# Fitting a nanobody to an IclR-type helix-turn-helix protein

The site on this HTH iclR-type domain-containing protein poses a mixed chemical problem. Its loops and strands display aromatic and other nonpolar side chains, while an adjoining helix carries glutamate and arginines. A binder must cover the greasy surface without leaving those charged groups stranded, cut off from water and lacking a partner.

Target sequence: MRKDKVQNLVKIVKCLKQSEEGWLWIREIARRTKLHHKTVSRLINTHLSMFVDIQKFEPFNVQMVRIKPGTDINGIFRFLSVMEKIGSEKK

Starting nanobody (VHH, 117 residues): QLQLVESGGGLVQAGGSMRLSCAASGSFRNYIAGWHRQAPGKQRELVAAILRGSTIYDDSVKGRFTISRDNTKNTVYLQMNSLKVEDTAVYYCARLNLGPSGETLYWGQGTQVTVSS

Folding the sequences together gives this model.
């Protein structure tokens, strides 16, 4: 995984970690990380789906994301560090 | 359980301003709050919502309406500026409490806003 993608994933995970109730909507994650909301959605679904719950809450009709309860958050950061090393060893 | 009390509606001339308030009977830190409106013959639609410092607005009100909250008073506000006849509707506040065991949705009873030309 390229270093810039890993950095963006780390920003998203840190943003989610700081939520008291765990849930944030995609546009708020985008605002806090200074990423486009489509990029946030893609990165979450592609690389973080095993660590997060994604749910649409009515009547506000917005998608929200949280780290699954009981997840080892330091384990997520170690996973991303491994993925960066694998990507940096590619050529 | 938690009750939402809306206030501030009424009659206003086009171009005018009005502030709606939605006070909650109980304290809760983690919630989505918002305002919906329903005009005659139309479906209820989201006007604005707030979670922490993040806000969403319907395109028709962006730049004219501001949602805010005061957690010390457990109250959410909708400041409506530059009102148009098209803003005439019943305005409902809503709150979704995000608790450890799940979420609970509360609605206010609605307050009429009438904008005359």
């Amino acid at each position: 995984m390229r270093k810039d993608k890993v950095q963006n994933l780390v920003k998203i995970v840190k943003c989610l970690k700081q939520s008291e109730e765990g849930w944030l909507w995609i546009r708020e994650i985008a605002r806090r990380t200074k990423l486009h909301h489509k990029t946030v959605s893609r990165l979450i679904n592609t690389h973080l789906s095993m660590f997060v719950d994604i749910q649409k809450f009515e009547p506000f009709n917005v998608q929200m994301v949280r780290i699954k309860p009981g997840t080892d958050i330091n384990g997520i950061f170690r996973f991303l560090s491994v993925m960066e090393k694998i990507g940096s060893e590619k050529k | 359980q938690l009750q939402l009390v809306e206030s501030g509606g009424g009659l206003v001339q086009a171009g005018g301003s009005m502030r709606l308030s939605c006070a909650a009977s109980g304290s809760f830190r983690n919630y989505i709050a918002g305002w919906h409106r329903q005009a005659p013959g139309k479906q209820r639609e989201l006007v604005a919502a707030i979670l922490r410092g993040s806000t969403i607005y319907d395109d028709s009100v962006k730049g004219r309406f501001t949602i805010s909250r005061d957690n010390t008073k457990n109250t959410v506000y909708l400041q409506m500026n530059s009102l148009k006849v098209e803003d005439t509707a019943v305005y409902y506040c809503a709150r979704l409490n995000l608790g450890p065991s799940g979420e609970t949705l509360y609605w206010g009873q609605g307050t009429q806003v009438t904008v005359s030309s």

Numbering is sequential along each chain and follows no antibody scheme. All structures and binding outcomes here come from a structure prediction model, and none is measured in an experiment.

In the starting complex, binder residues I32, H36, L46, A49, A94 and L96 surround target F60, while binder H36, L105 and W107 meet target P59. The binder's CDR2 loop lies across target W25 and reaches the helix at E28. Each mutant is made from the best design so far and compared with it, and only improvements are carried forward.

## G34->Y

Binder G34, in CDR1, just grazes target F60. With tyrosine here, predicted binding is weaker, and the mutant has no reliable modelled pose. Glycine probably leaves room for the target's ring, which a large side chain would take away.

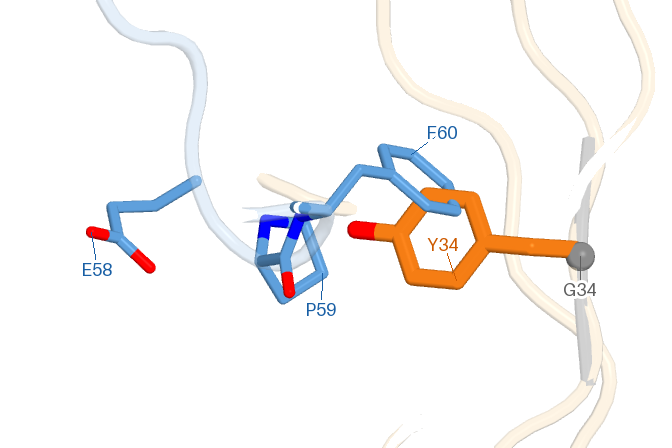
G34->Y laid onto the earlier design's pose, with the old residue gray, the new side chain orange and target E58, P59 and F60 blue. These views use one predicted model apiece and draw its polar contacts as dashes; the text goes by what most predictions agree on, which may be fewer bonds.

## N30->R

Binder N30, also in CDR1, rests against target E21. The calculation is indifferent to arginine here. A positive charge beside a glutamate looks attractive, but the mutant cannot be placed with confidence, so there is no evidence that a salt bridge forms.

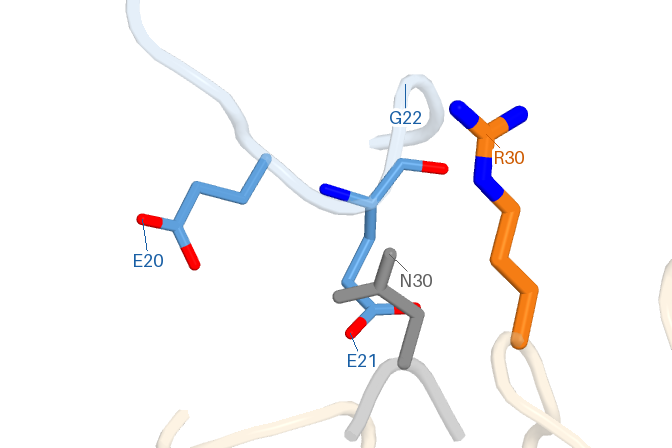
N30->R beside target E20, E21 and G22.

## A33->Y and L98->K

Binder A33 in CDR1 brushes target F60, and L98 in CDR3 lies against target M64. The double mutant is a poorer predicted binder, and its position on the target is uncertain. Tyrosine may crowd CDR1, or lysine may bring a charge onto a nonpolar patch. The two effects cannot be separated.

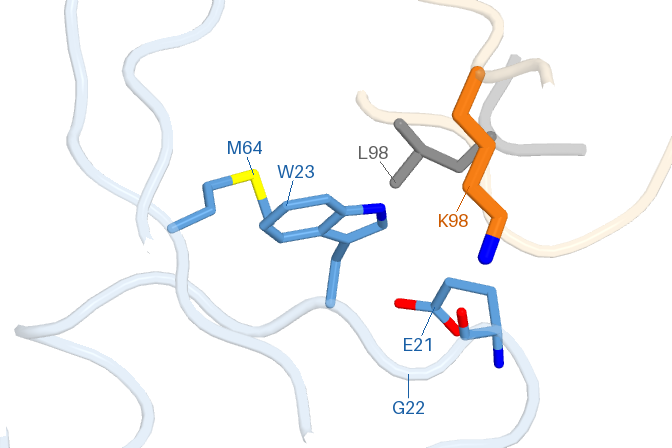
L98->K laid onto the earlier design's pose, with target E21, G22, W23 and M64.

## R52->K

Binder R52, in CDR2, forms a salt bridge with target E21 but also sits near the like charge of target R32. Predicted binding is about the same with lysine. The new side chain only skims target L24 and R32, and the bridge is gone. Arginine's attraction and repulsion may have roughly cancelled.

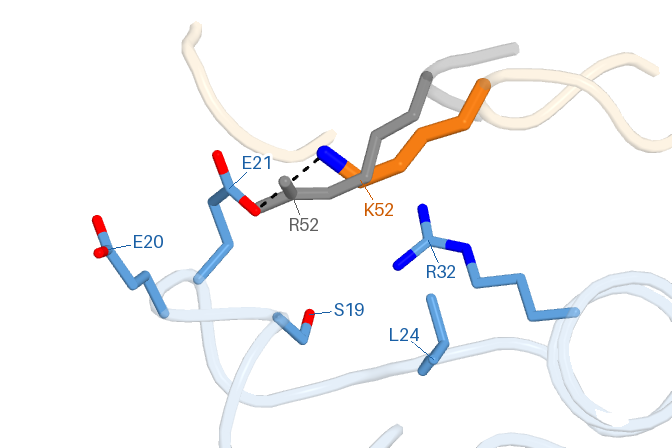
R52->K among target S19, E20, E21, L24 and R32.

## L51->Y

Binder L51, in CDR2, contacts target W25 and M64. Tyrosine is favored by the calculation, and this mutant becomes the best design so far. Y51 keeps those contacts, reaches target L24 and E28, and hydrogen-bonds to the backbone of target W23. The backbone of binder S54 also gains a hydrogen bond to target E28. CDR2 seems to sit better, although this does not show that any particular new contact is needed.

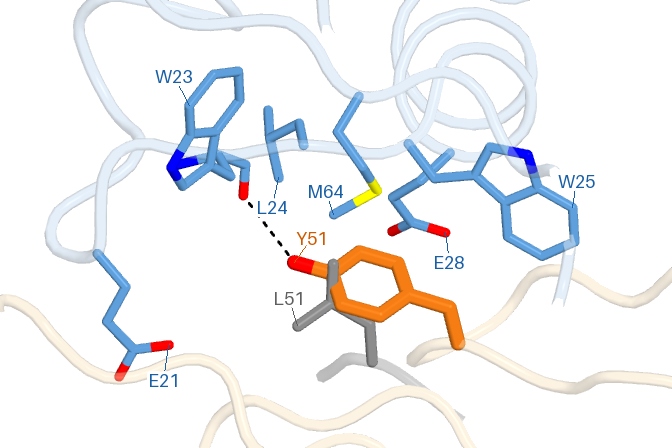
L51->Y with target E21, W23, L24, W25, E28 and M64.

## E103->S

Binder E103, in CDR3, leans on target F57. The serine mutant performs about equally in silico. S103 makes no lasting contact with the target, which suggests that the glutamate's contact is worth little.

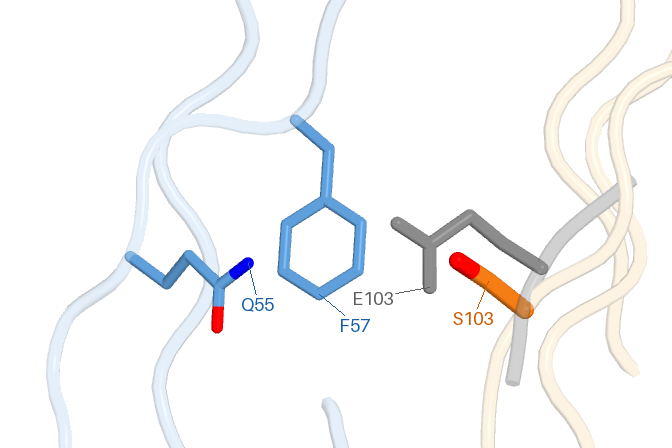
E103->S near target Q55 and F57.

## I32->W

Binder I32, in CDR1, sits against target F60 and M64. Tryptophan is strongly disfavored by the calculation, and no dependable pose emerges. Both side chains are hydrophobic, so the likely fault is shape: a broad, rigid indole may not fit the space that isoleucine fills.

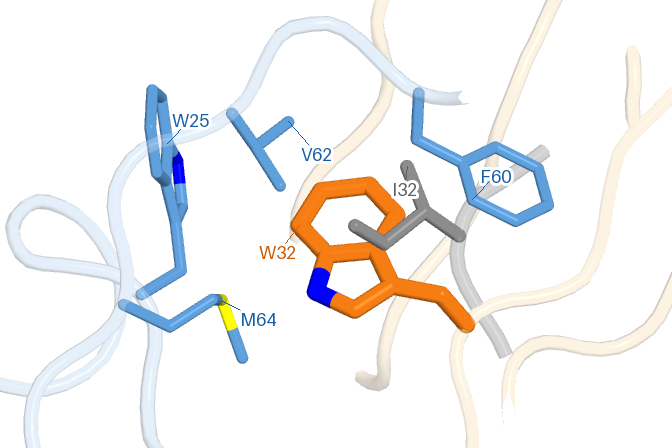
I32->W with target W25, F60, V62 and M64.

## G53->F

Binder G53, in CDR2, hydrogen-bonds through its backbone to target E28. Phenylalanine leaves predicted binding essentially unchanged. The ring lies against target R31, while binder S54 loses backbone-mediated hydrogen bonds with target E28. The new packing may simply offset the lost polar contacts.

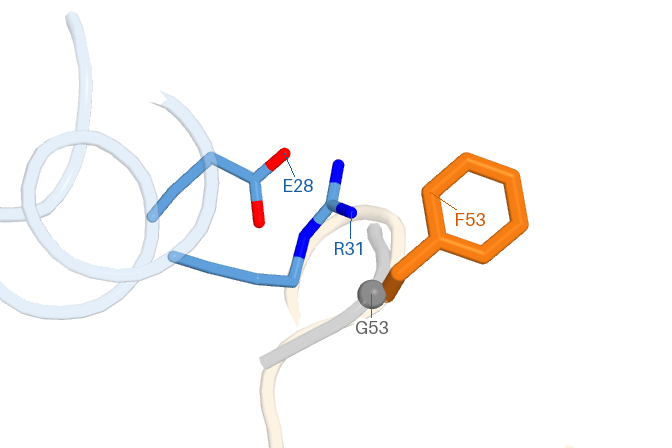
G53->F beside target E28 and R31.

## Y51->P

Binder Y51 touches target L24, W25, E28 and M64 and bonds to the backbone of target W23. The proline mutant is a comparable predicted binder, so tyrosine stays. P51 contacts target W25 and V62, binder E103 gains a hydrogen bond to target Q55, and binder S54 loses contacts with target R27 and E28.

These contacts do not readily explain the tie. Proline may compensate by stiffening the loop, and an aromatic ring is evidently only one way to fill this position.

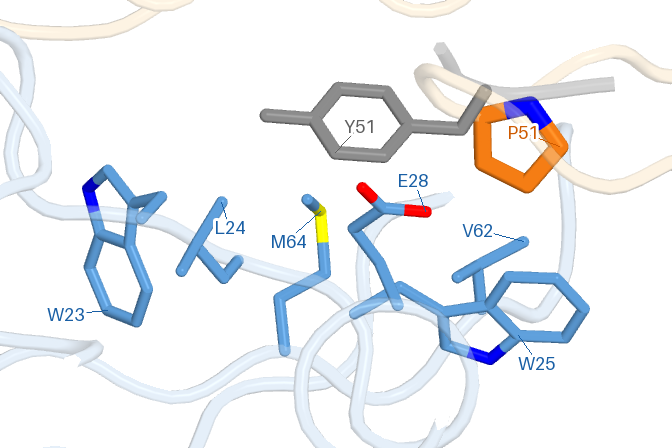
Y51->P with target W23, L24, W25, E28, V62 and M64.

## G34->I and A49->N

Binder G34 lightly touches target F60, and A49 in CDR2 has glancing contact with target W25 and F60. Predicted binding is far weaker for this pair, and the complex is no longer confidently modelled. Both substitutions enlarge small residues beside the target's ring, so crowding is plausible, though neither can be blamed alone.

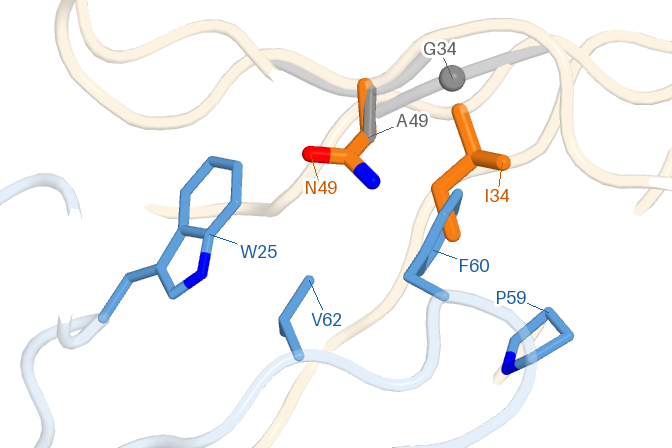
G34->I and A49->N laid onto the earlier design's pose, with target W25, P59, F60 and V62.

## R52->Y

Binder R52 still pairs with target E21 while lying close to target R32. The tyrosine mutant outperforms the best design so far in silico, so Y52 is carried forward alongside Y51. Its ring settles against target E28. A neutral side chain probably helps by supplying packing without repelling target R32, whereas lysine kept the charge and made little contact.

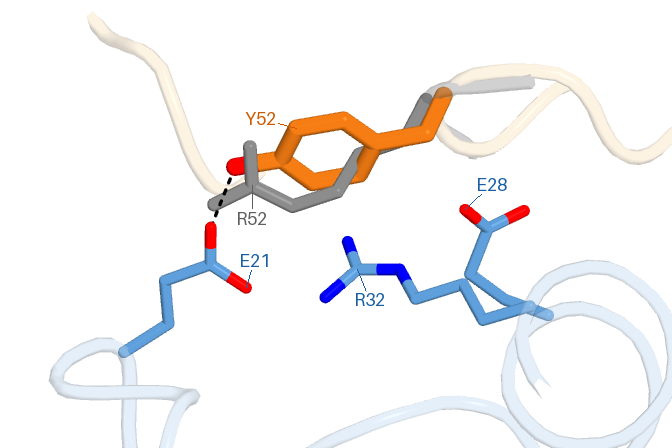
R52->Y with target E21, E28 and R32.

## Y51->F and I56->Q

Binder Y51 bonds to the backbone of target W23 and contacts target L24, W25, E28 and M64. Binder I56, also in CDR2, rests on target W25 and R27. Predicted binding is stronger with the two substitutions, and both are kept.

F51 preserves the ring's packing without the hydrogen bond. Q56 retains its neighbors and adds a hydrogen bond to target R27, while binder I32 now reaches target F57. Shedding a hydroxyl that is costly to bury could help, as could the new polar contact, but the pair does not tell us which matters.

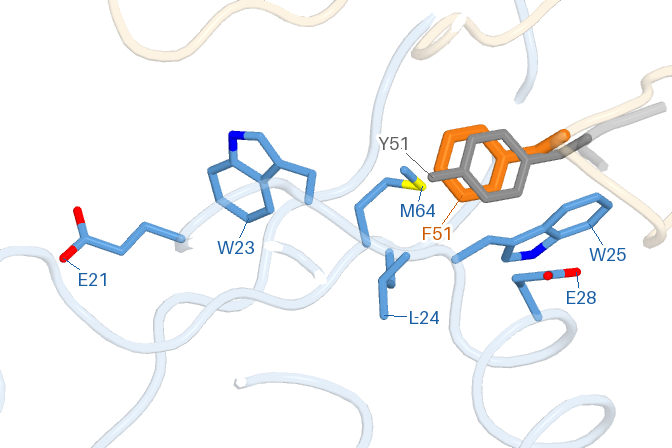
Y51->F with target E21, W23, L24, W25, E28 and M64.

## G53->E and L96->F

The backbone of binder G53 bonds to target E28, and L96 in CDR3 nestles against target F57 and F60. This mutant underperforms by a wide margin in silico and has no trustworthy pose. Glutamate may repel target E28, phenylalanine may overfill the space by the target's rings, or both may happen.

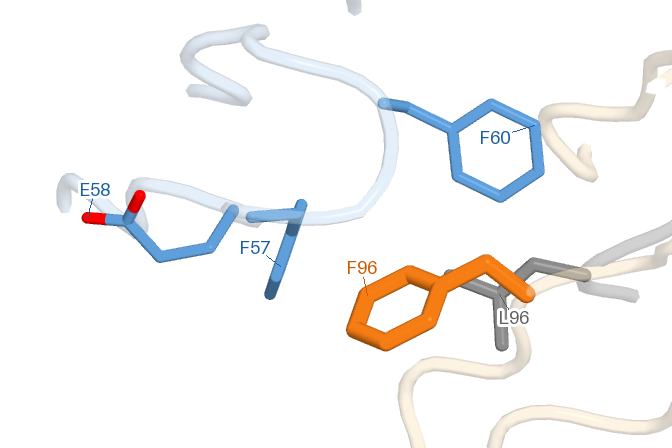
L96->F near target F57, E58 and F60.

## Y52->H and L98->F

Binder Y52 lies on target E28, and binder L98 now contacts target F57. The calculation rates the double mutant about level with the best design so far. H52 keeps the contact with target E28, and F98 spreads over target W23, F57 and M64. Binder N30 gains a hydrogen bond to the backbone of target W23, binder I32 trades target F57 for V62, and binder A49 loses its packing against target F60. The interface appears to rearrange without net benefit.

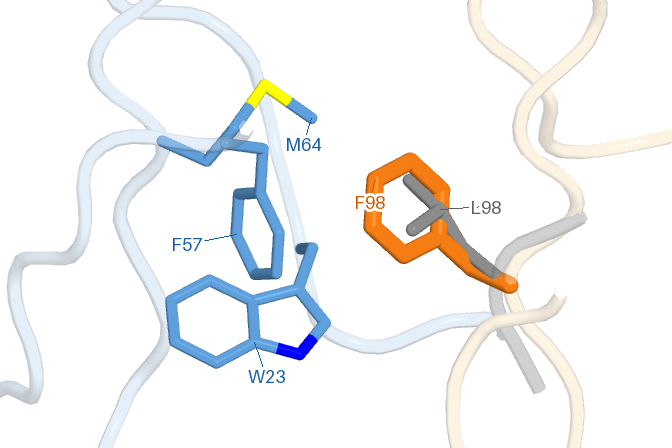
L98->F with target W23, F57 and M64.

## Q56->W

Binder Q56 contacts target W25 and R27 and hydrogen-bonds to the latter. Tryptophan makes a much poorer predicted binder, with no well-defined placement. Since isoleucine and glutamine both fit here, the indole is probably too bulky.

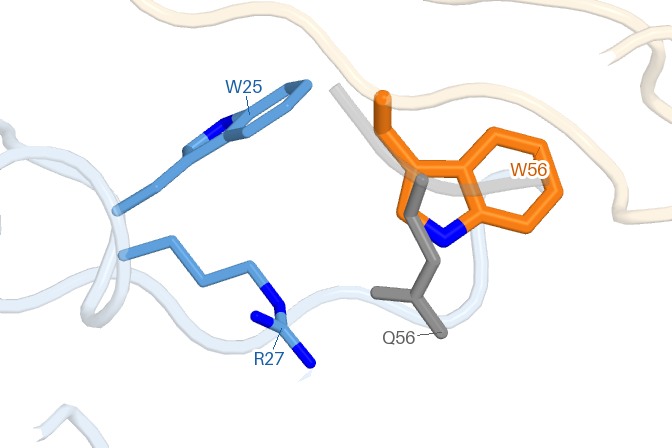
Q56->W beside target W25 and R27.

## Y52->R and E103->D

Binder Y52 rests on target E28, and binder E103 on target F57. The pair is heavily disfavored by the calculation. R52 merely brushes target S19, G22, W23 and L24, and D103 scarcely reaches target Q55 and F57. Binder F51 also loses target L24 and E28, and binder G53 loses its hydrogen bond to target E28.

Arginine seems to loosen CDR2, in keeping with the earlier single substitution at 52, but aspartate may add to the loss.

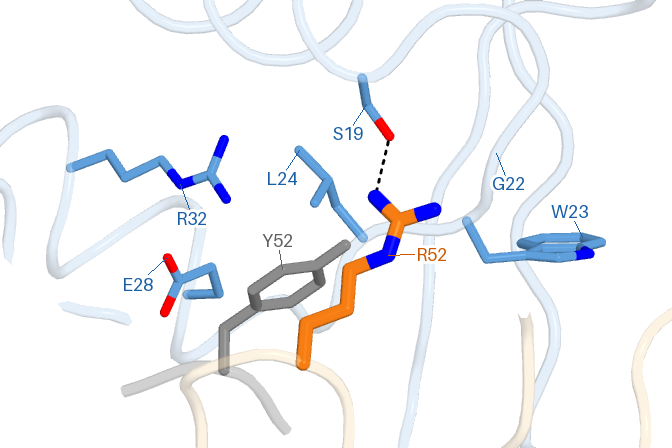
Y52->R among target S19, G22, W23, L24, E28 and R32.

## Q56->I and E103->G

Binder Q56 touches target W25 and bonds to target R27, while binder E103 touches target F57. Predicted binding holds roughly steady with both replaced. I56 keeps only target W25, and G103 has no persistent contact. The backbone of binder P100 gains a hydrogen bond to target R66, and binder I32 loses target F57. Unless these shifts mask a cost, glutamine's hydrogen bond appears dispensable.

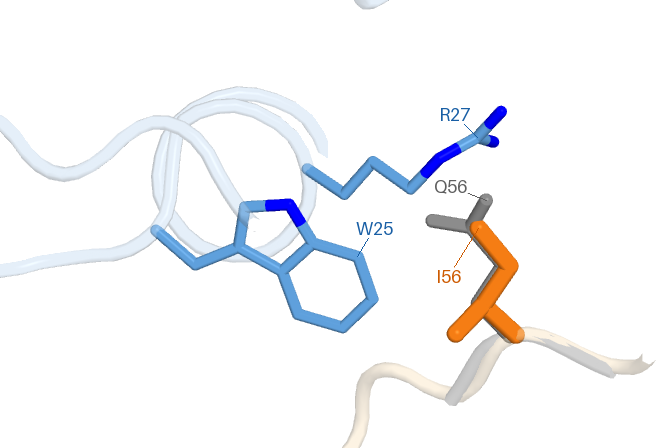
Q56->I beside target W25 and R27.

## A33->I and G34->I

Binder A33 and G34 each make only faint contact with target F60. The double isoleucine mutant is a far poorer predicted binder and cannot be positioned reliably. Every mutant that enlarges either residue fares worse, which suggests that space is tight, although only position 34 is tested alone.

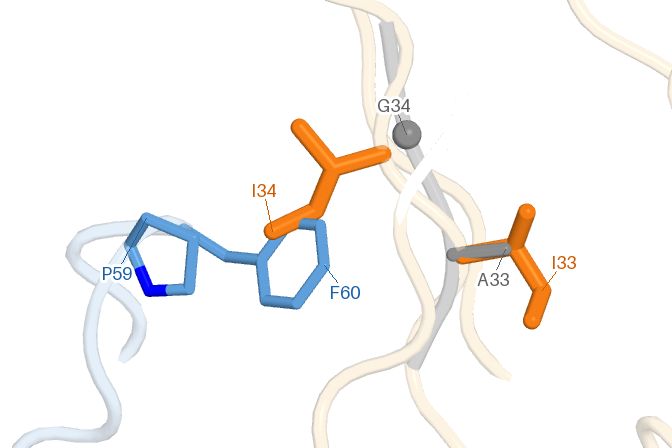
A33->I and G34->I laid onto the earlier design's pose, with target P59 and F60.

## F51->Y and G53->A

Binder F51 contacts target L24, W25, E28 and M64, and the backbone of binder G53 bonds to target E28. This mutant underperforms in silico. Y51 regains its bond to the backbone of target W23 and A53 meets target R31, but the backbone of binder S54 loses its bond to target E28. Phenylalanine at 53 tolerated a similar loss, which hints that the hydroxyl at 51 is unhelpful, but no mutant isolates it.

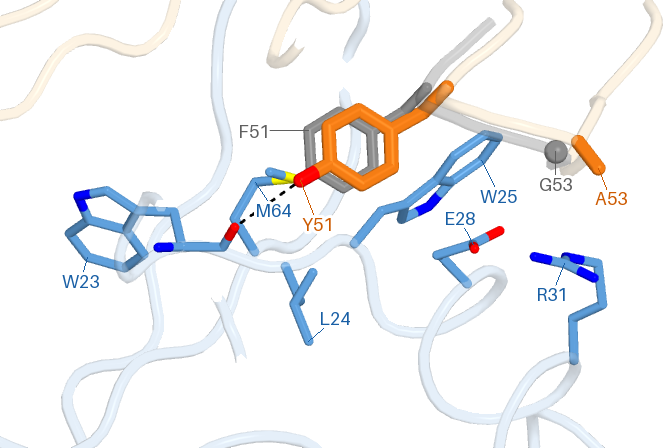
F51->Y and G53->A with target W23, L24, W25, E28, R31 and M64.

## The best design overall

Final sequence: QLQLVESGGGLVQAGGSMRLSCAASGSFRNYIAGWHRQAPGKQRELVAAIFYGSTQYDDSVKGRFTISRDNTKNTVYLQMNSLKVEDTAVYYCARLNLGPSGETLYWGQGTQVTVSS

This design carries L51->F, R52->Y and I56->Q relative to the start, all in CDR2. Its predicted binding is far stronger than the starting design's, and its interface is modelled with moderate confidence.

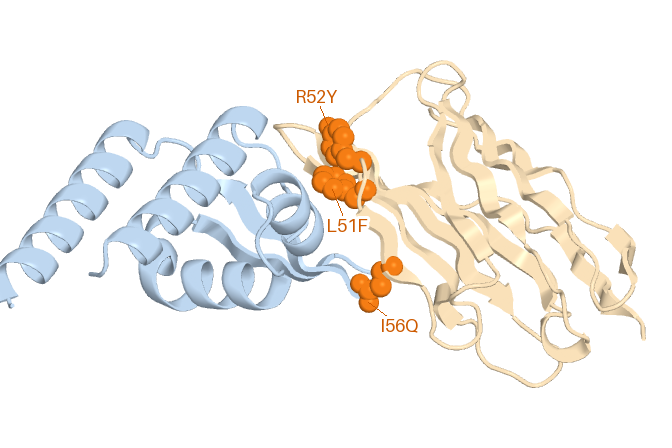
The whole final complex, with the target pale blue, the binder pale orange and the side chains that differ from the start as orange spheres.

## What this target wants from a binder

The predictions favor a snug, largely nonpolar cradle for target F57, P59 and F60. It is built from binder I32, H36, L46, A49, A94, L96, L105 and W107, with H36 also bonding to the backbone of target P59. Several of these are never varied, so their roles rest on modelled contacts alone. Glycine at binder 34 and isoleucine at 32 are preferred to the large aromatics tried there. Paired substitutions also caution against enlarging binder 33, 49 or 96.

Against target W25 and the helix, the predictions favor an uncharged stretch of CDR2. Phenylalanine serves at binder 51 in the best design, though tyrosine outperforms leucine in silico and proline matches tyrosine. Binder 52 does well with a ring that lies on target E28, G53 and S54 supply hydrogen bonds to that glutamate, and 56 suits a medium-sized side chain such as glutamine or isoleucine. In CDR3, binder 98 accepts leucine or phenylalanine, and 103 can give up its contact at little predicted cost.

The calculation argues against positive charge at binder 52, tryptophan at 56 and added bulk around target F60. Lysine at binder 98 and glutamate at 53 are also suspect, though each appears only in a double mutant.